# Refining a minibinder against ChbR

The target is ChbR, a DNA-binding transcriptional regulator from Gammaproteobacteria. The sequence used here may represent just one domain of the protein.

Target sequence: MMTTEISTAREQQLFNGKNFHVVIYNKTESVSGLHQHDYYEFTVVLTGRYYQEINGKRVLLERGDFVFIPMGSHHQSFYEFGATRILNVGISRRFFEKHYLPLLPFGLVASQVYAVQSAFLGYVESVIASLNFRETEFDEFIELVSFYVITVYATIVKSRLPT

The site is mostly helical. It offers aromatic and aliphatic side chains, including F120, Y123, L144, F147 and Y148, along with acidic E140 and E143 and a polar stretch of T151, T155, K158 and S159.

The binder has 72 residues arranged in three helices. Its binding effects and structures are computational estimates that only experiments could confirm.

Starting binder sequence: RRSRFREIIRDFLQFFKDDLERNKRQLERRSGGRDGLPENDRRFFREADEILDRALDDDDGLEEFREFLRRN

A model of the two together, with the target as the first chain:
């Protein structure tokens, strides 16, 4: 018999009043805790590969994949292949629901995995590698990136709807 | 220098505009061509493209784009 404790990551504790919470993780072989969050999230794989389990379903993510994880989705990461570098972007609930949710058909949000173009990865890597950008410039870039990611996501969701 | 950040942003905005057009065309093909897209989808692509064009053509275009995101 297995007992699972699910922790909750909270926007109020992480975002410091901002609309985004951005972390660049450099993971070694490890397993994350099973958790959910009260905000919206996407992850882009910059280096390596790992398994993401989302609501009990396991998917392989590799460099150039991104995954969108809605509020309340239970997820856990399995970094089984060693060094993995990911860009993790939290989006505040209020910001997402005001500005991004209306772009989605029926307001429905679901977990999805996509491949992005290599040019997109190039721009993200260029900004991350530069030590010359100010915090405000980085925040501006993340806002733009999040909008791009959501527009790609919306297009994919719409393409899967019955015509 | 400030111009380097602006160069990266301009290049990204151009990439975004080009990719948005590609994604629109893919969606059109699945929906039986341009006439098959719902009005809401046509409006979304038109509005996004117009905002990106202004952001690319205006020295203050990035700030205008950010204001658009915040108002909508």
């Amino acid at each position: 018999m297995m007992t699972t404790e699910i922790s909750t990551a909270r926007e109020q504790q992480l975002f410091n009043g901002k609309n985004f919470h951005v972390v660049i993780y450099n993971k070694t072989e490890s397993v994350s805790g099973l958790h959910q969050h009260d905000y919206y999230e996407f992850t882009v794989v910059l280096t390596g590969r790992y398994y993401q389990e989302i609501n009990g379903k396991r998917v392989l993510l590799e460099r150039g994949d991104f995954v969108f994880i809605p509020m309340g989705s239970h997820h856990q990461s399995f970094y089984e292949f060693g060094a993995t570098r990911i860009l993790n972007v939290g989006i505040s609930r209020r910001f997402f629901e005001k500005h991004y949710l209306p772009l989605l058909p029926f307001g429905l949000v679901a977990s999805q995995v996509y491949a992005v173009q290599s040019a997109f990865l190039g721009y993200v890597e260029s900004v991350i590698a530069s030590l010359n950008f100010r915090e405000t410039e980085f925040d501006e870039f993340i806002e733009l990136v999040s909008f791009y990611v959501i527009t790609v996501y919306a297009t994919i969701v719409k393409s899967r709807l019955p015509t | 220098r400030r111009s380097r950040f602006r160069e990266i942003i301009r290049d990204f905005l151009q990439f975004f505009k080009d990719d948005l057009e590609r994604n629109k065309r893919q969606l059109e093909r699945r929906s039986g061509g341009r006439d098959g897209l719902p009005e809401n989808d046509r409006r979304f692509f038109r509005e996004a493209d117009e905002i990106l064009d202004r952001a690319l053509d205006d020295d203050d275009g990035l700030e205008e784009f950010r204001e658009f995101l915040r108002r909508n």

Helix 1 of the binder runs along the site, with further contacts from helices 2 and 3. Each step mutates the working design, meaning the best binder so far, and is compared with it. Below, residues numbered up to 72 belong to the binder, and higher numbers belong to the target.

## Step 1: F12V and D19W

Together, F12V and D19W are predicted to be severely damaging. In the working design, F12 on helix 1 sits among target F120, Y123, L144 and Y148, while D19 hydrogen-bonds to Q117 and Y148. The variant cannot be placed reliably on the target. Valine may leave a cavity and tryptophan may crowd a polar spot, but their effects cannot be separated. Neither is kept.

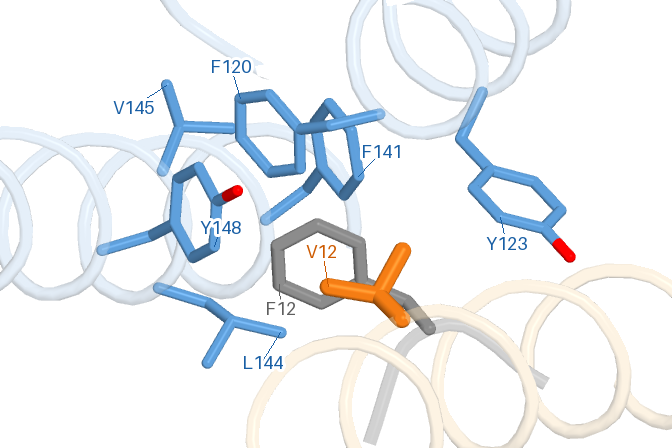
F12V near target F120, Y123, L144 and Y148, with the old side chain in gray, the new one in orange and target residues in blue. The close-ups each come from a single predicted structure, whose polar contacts are dashed; the description keeps to bonds found in a majority of the models.

## Step 2: F16L and L69A

With F16L and L69A, the modelled interaction gets weaker. F16 on helix 1 lies against target L144, F147 and Y148, of which leucine retains only Y148. On helix 3, L69 touches F147 and makes a backbone hydrogen bond to H99, whereas alanine has no consistent contact. Binder F12 also exchanges Y148 for F141. Both mutations remove nonpolar surface, so either could be responsible, and both are discarded.

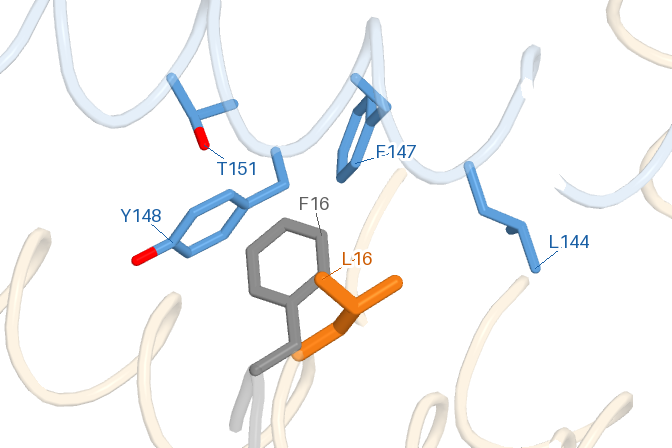
F16L beside target L144, F147, Y148 and T151.

## Step 3: L27E and F45L

The pair L27E and F45L is expected to hurt. L27 on helix 1 rests against target K158 and S159. Glutamate keeps only K158 and forms no salt bridge despite the opposite charges. F45 on helix 2 merely grazes T155, and leucine loses even that. Binder F44, F65 and L69 also give up contacts, which suggests a shift in how the helices sit. The working design stays unchanged.

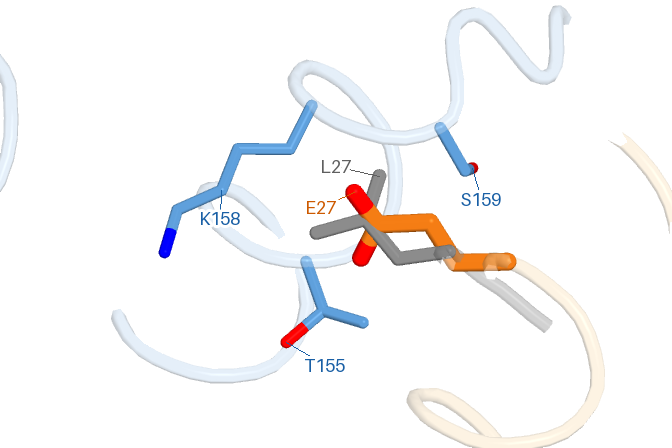
L27E beside target T155, K158 and S159.

## Step 4: F5Y and F16Y

Adding a hydroxyl to two helix 1 rings through F5Y and F16Y weakens the modelled interaction. Position 5 trades target F133 for L131, stays against E137 and gains a hydrogen bond to its backbone. Y16 keeps Y148 but loses L144 and F147, and binder L13, F44 and F65 lose nonpolar contacts too. The new hydrogen bond apparently cannot repay the lost packing, and the pair is dropped.

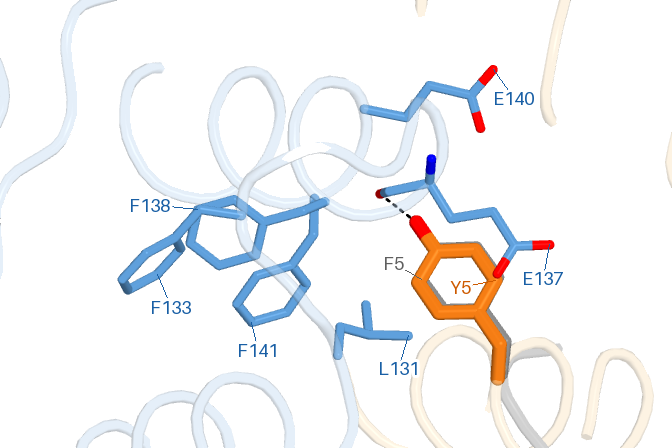
F5Y among target L131, F133, E137 and F141.

## Step 5: D41T

D41T is predicted to be damaging. The aspartate on helix 2 forms a salt bridge with target K158, while neutral threonine only brushes that lysine. Elsewhere, binder F16 swaps L144 for T151, and L69 loses its hydrogen bond to H99. The missing charge pair is the simplest explanation, and D41 stays.

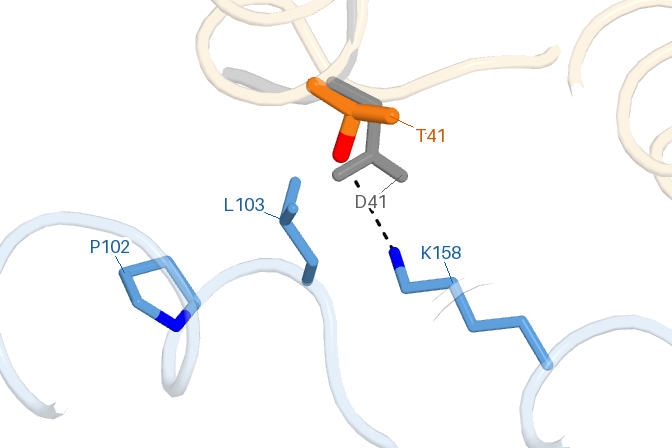
D41T near target P102, L103 and K158, with the old binder superimposed on the new pose.

## Step 6: F16D

F16D is expected to hurt badly. The ring that lay against target L144, F147 and Y148 becomes a short, charged side chain, and no dependable bound arrangement emerges. Burying a carboxylate strips away its water, a cost that this largely nonpolar patch probably cannot offset. F16 is retained.

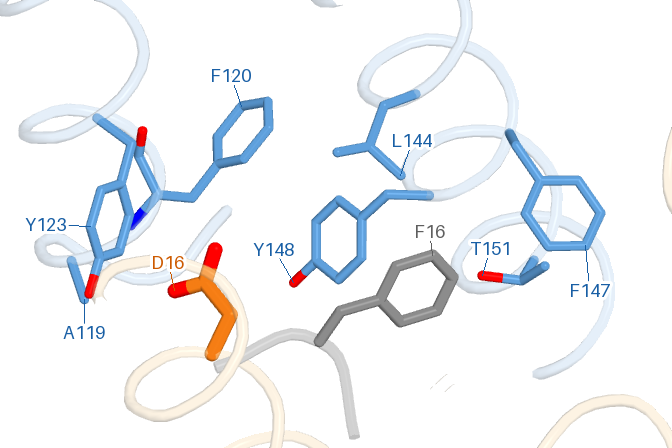
F16D near target L144, F147 and Y148, with the variant superimposed on the earlier design's pose.

## Step 7: F5H and D11W

F5H combined with D11W makes the modelled interaction weaker. Like tyrosine, histidine at position 5 meets target L131 and E137 and leaves F133. W11 still lies against Y123 but lacks the backbone hydrogen bond that D11 made to it. Along helix 1, binder I8 gains Y123, while I9, L13 and F15 lose packing. A more polar ring at 5 or extra bulk at 11 may unsettle this helix. Neither mutation is adopted.

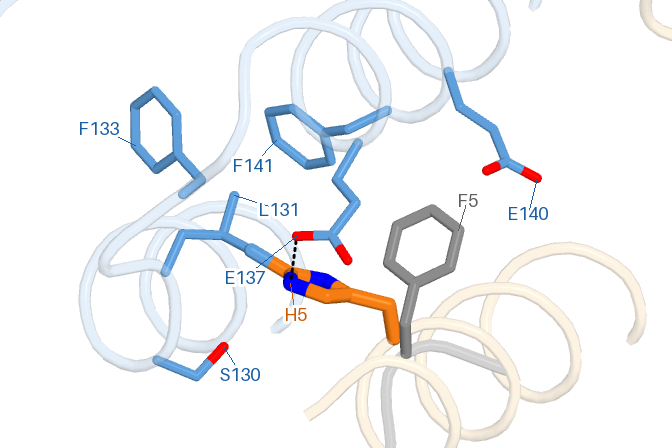
F5H among target L131, F133, E137 and F141.

## Step 8: I9L and F12H

For I9L with F12H, the prediction is a large loss of binding. I9 on helix 1 normally contacts target F141 and L144, next to F12. The variant's placement is too uncertain to describe new contacts. Histidine may be too polar for the surroundings of position 12, though leucine's different branching at 9 could also matter. The working design carries on as before.

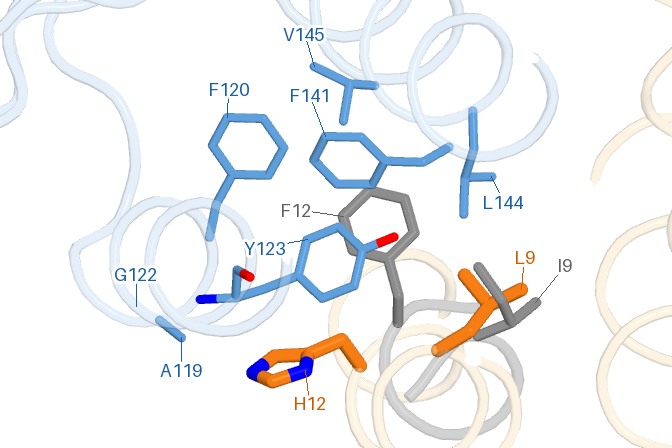
F12H and I9L near target F120, Y123, F141 and L144.

## Step 9: S31P and R66L

S31P and R66L are predicted to be tolerated, with essentially no change in binding. S31 on helix 1 has no regular partner, and proline only skims target T163. On helix 3, R66 forms salt bridges with E140 and E143, whereas leucine hardly reaches E143. Binder L69 also loses its hydrogen bond to H99. These salt bridges may contribute little, unless the proline masks their loss. Without a gain, the pair is not carried forward.

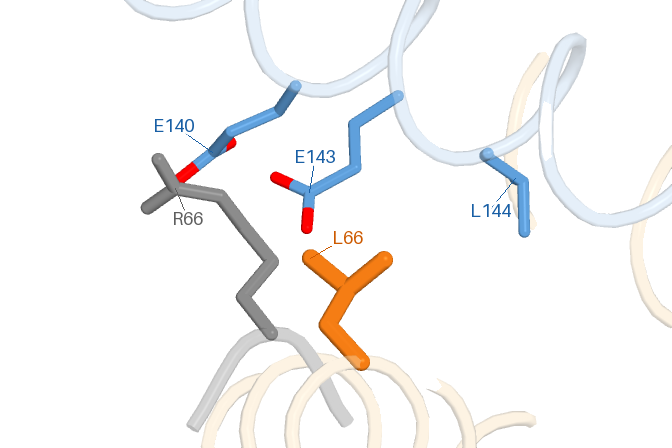
R66L beside target E140, E143 and L144.

## Step 10: F12W and L13Y

Enlarging two helix 1 neighbors with F12W and L13Y is predicted to be highly damaging. Both original residues touch target L144, and F12 also fits against F120, Y123 and Y148. No trustworthy complex is obtained for the variant. Overcrowding by either larger ring is a plausible cause, and both mutations are set aside.

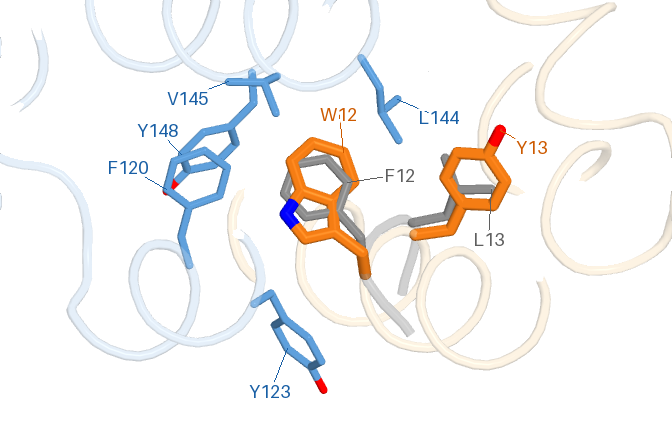
F12W and L13Y near target F120, Y123, L144 and Y148.

## Step 11: F12L

With F12L alone, the modelled interaction gets weaker. Leucine keeps target F120 and Y123 and picks up F141, but no longer reaches L144 or Y148. Binder I8 and I9 lose packing, and D11 loses its hydrogen bond to Y123. Being hydrophobic seems insufficient here: the size and flatness of phenylalanine probably matter, which also fits the paired valine, histidine and tryptophan variants. F12 stays.

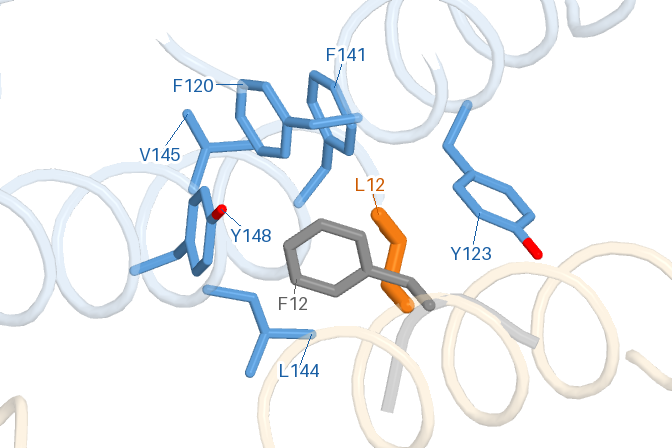
F12L among target F120, Y123, F141, L144 and Y148.

## Step 12: L69I

L69I is predicted to be strongly advantageous. Leucine on helix 3 touches target F147 and bonds to H99 through its backbone. Isoleucine gives up that bond but nestles against Y100 and E143 as well as F147. Binder R70 now lies against F95 and H99, and R30 gains a hydrogen bond to the backbone of L161. In exchange, L13 and F16 lose L144, and R66 loses its salt bridge to E143.

Isoleucine has the same atoms as leucine but branches closer to the backbone, so the benefit probably comes from shape. L69I enters the working design.

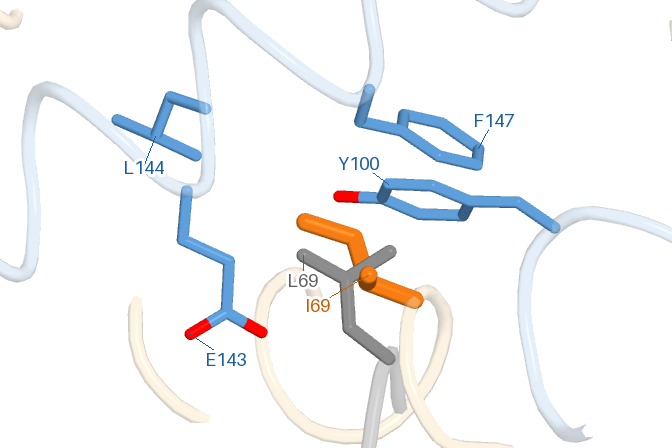
L69I beside target Y100, E143, L144 and F147.

## Step 13: D19N and N23Q

With D19N and N23Q on helix 1, the modelled interaction gets stronger. N19 keeps the hydrogen bond to target Y148 and drops the one to Q117. Where N23 simply touched T155, the longer glutamine hydrogen-bonds to both T151 and T155. Binder L20 gains T151 as F44 loses it, and Q26 bonds to S159. Better reach at 23 and removal of a charge at 19 are both plausible contributors. The two mutations join L69I in the working design.

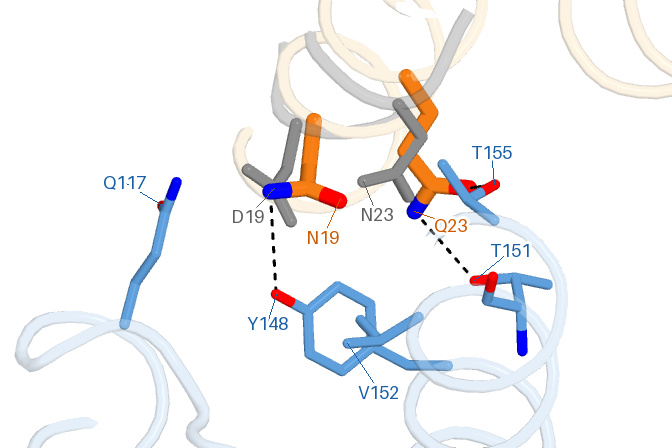
N23Q and D19N near target Q117, Y148, T151 and T155.

## Step 14: F16D

Applied to the updated working design, F16D is predicted to be severely damaging. F16 here packs against target F147, Y148 and T151, while aspartate makes only glancing contact with the two rings. Binder N19 also loses its hydrogen bond to Y148. New contacts from F12 to F141 and from R66 to E143 do not compensate. As in step 6, a small charged group appears ill-suited to this patch, and F16 remains.

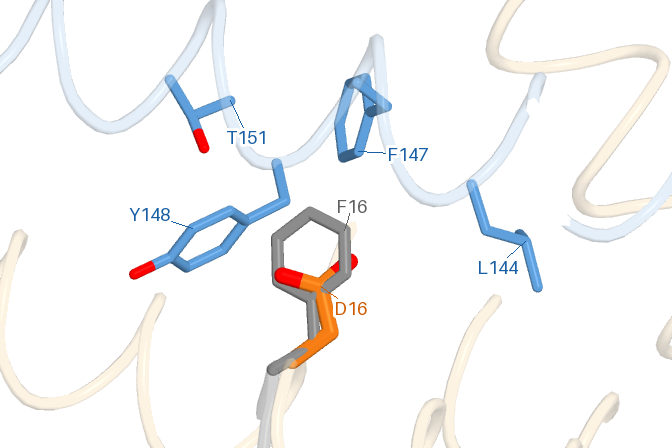
F16D beside target L144, F147, Y148 and T151.

## Step 15: L27V

L27V makes the modelled interaction much weaker. In the working design, leucine spans target T155 and K158, but the shorter valine reaches only K158. Binder Q26 picks up T155, and L20 loses T151. These modest changes do not fully explain so large an effect, although valine's lower tendency to form helices may contribute. L27 is kept.

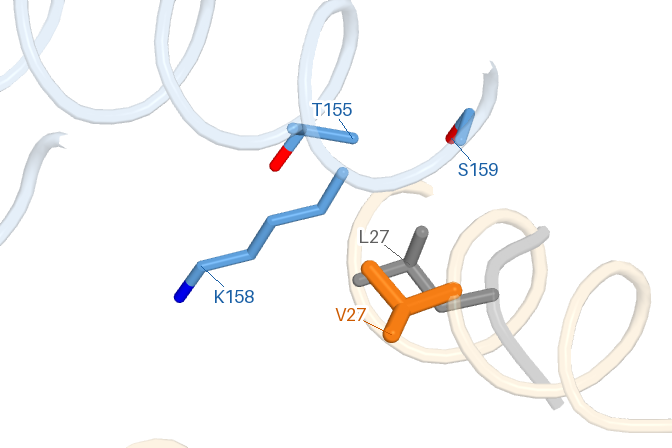
L27V beside target T155, K158 and S159.

## Step 16: R34P and I69L

R34P together with I69L is expected to hurt greatly. Position 34 lies in a loop and has no lasting target contact as either residue. Returning to leucine at 69 keeps F147 but forfeits Y100 and E143. Binder R66 regains its salt bridge to E143, while R30 loses T163. Step 12 makes the reversal a likely cause, though proline could also distort the loop. Neither mutation is kept.

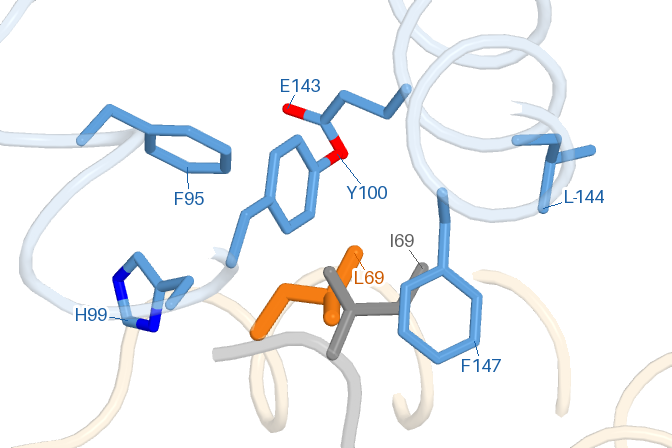
I69L near target H99, Y100, E143 and F147.

## The final design

The best design carries D19N, N23Q and L69I, and is predicted to bind far better than the starting binder, with a confidently modelled interface.

Final binder sequence: RRSRFREIIRDFLQFFKDNLERQKRQLERRSGGRDGLPENDRRFFREADEILDRALDDDDGLEEFREFIRRN

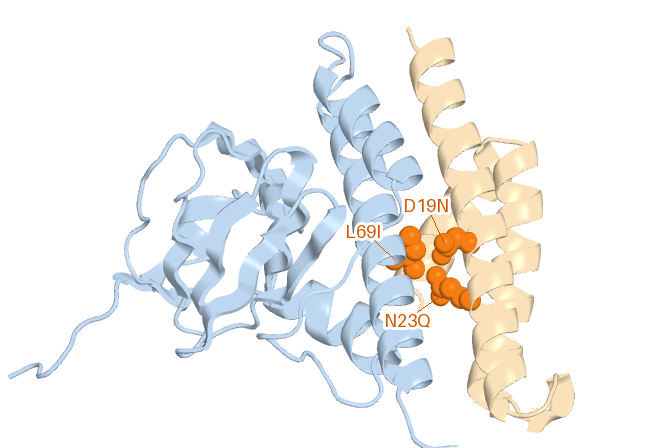
The whole final complex, with the target in pale blue, the binder in pale orange and the side chains changed by D19N, N23Q and L69I as orange spheres.

## What ChbR wants from a binder

The predictions favor a hydrophobic face on binder helix 1, centered on phenylalanines at 12 and 16 against target F120, Y123, L144, F147 and Y148. Binder F5, I8, I9 and F15 extend this face, though none was mutated alone. Farther along, the favored combination is N19 and Q23, neutral amides that hydrogen-bond to target Y148, T151 and T155. Near target K158, leucine is preferred at 27 and aspartate at 41. On helix 3, isoleucine at 69 is strongly favored over leucine against target Y100, E143 and F147, while the salt bridges of R66 appear more dispensable.

The predictions argue against placing an acidic side chain at 16, replacing the phenylalanine at 12, shortening 27 to valine or removing the charge at 41. More polar rings at 5 also fare poorly, though only paired mutations support that caution.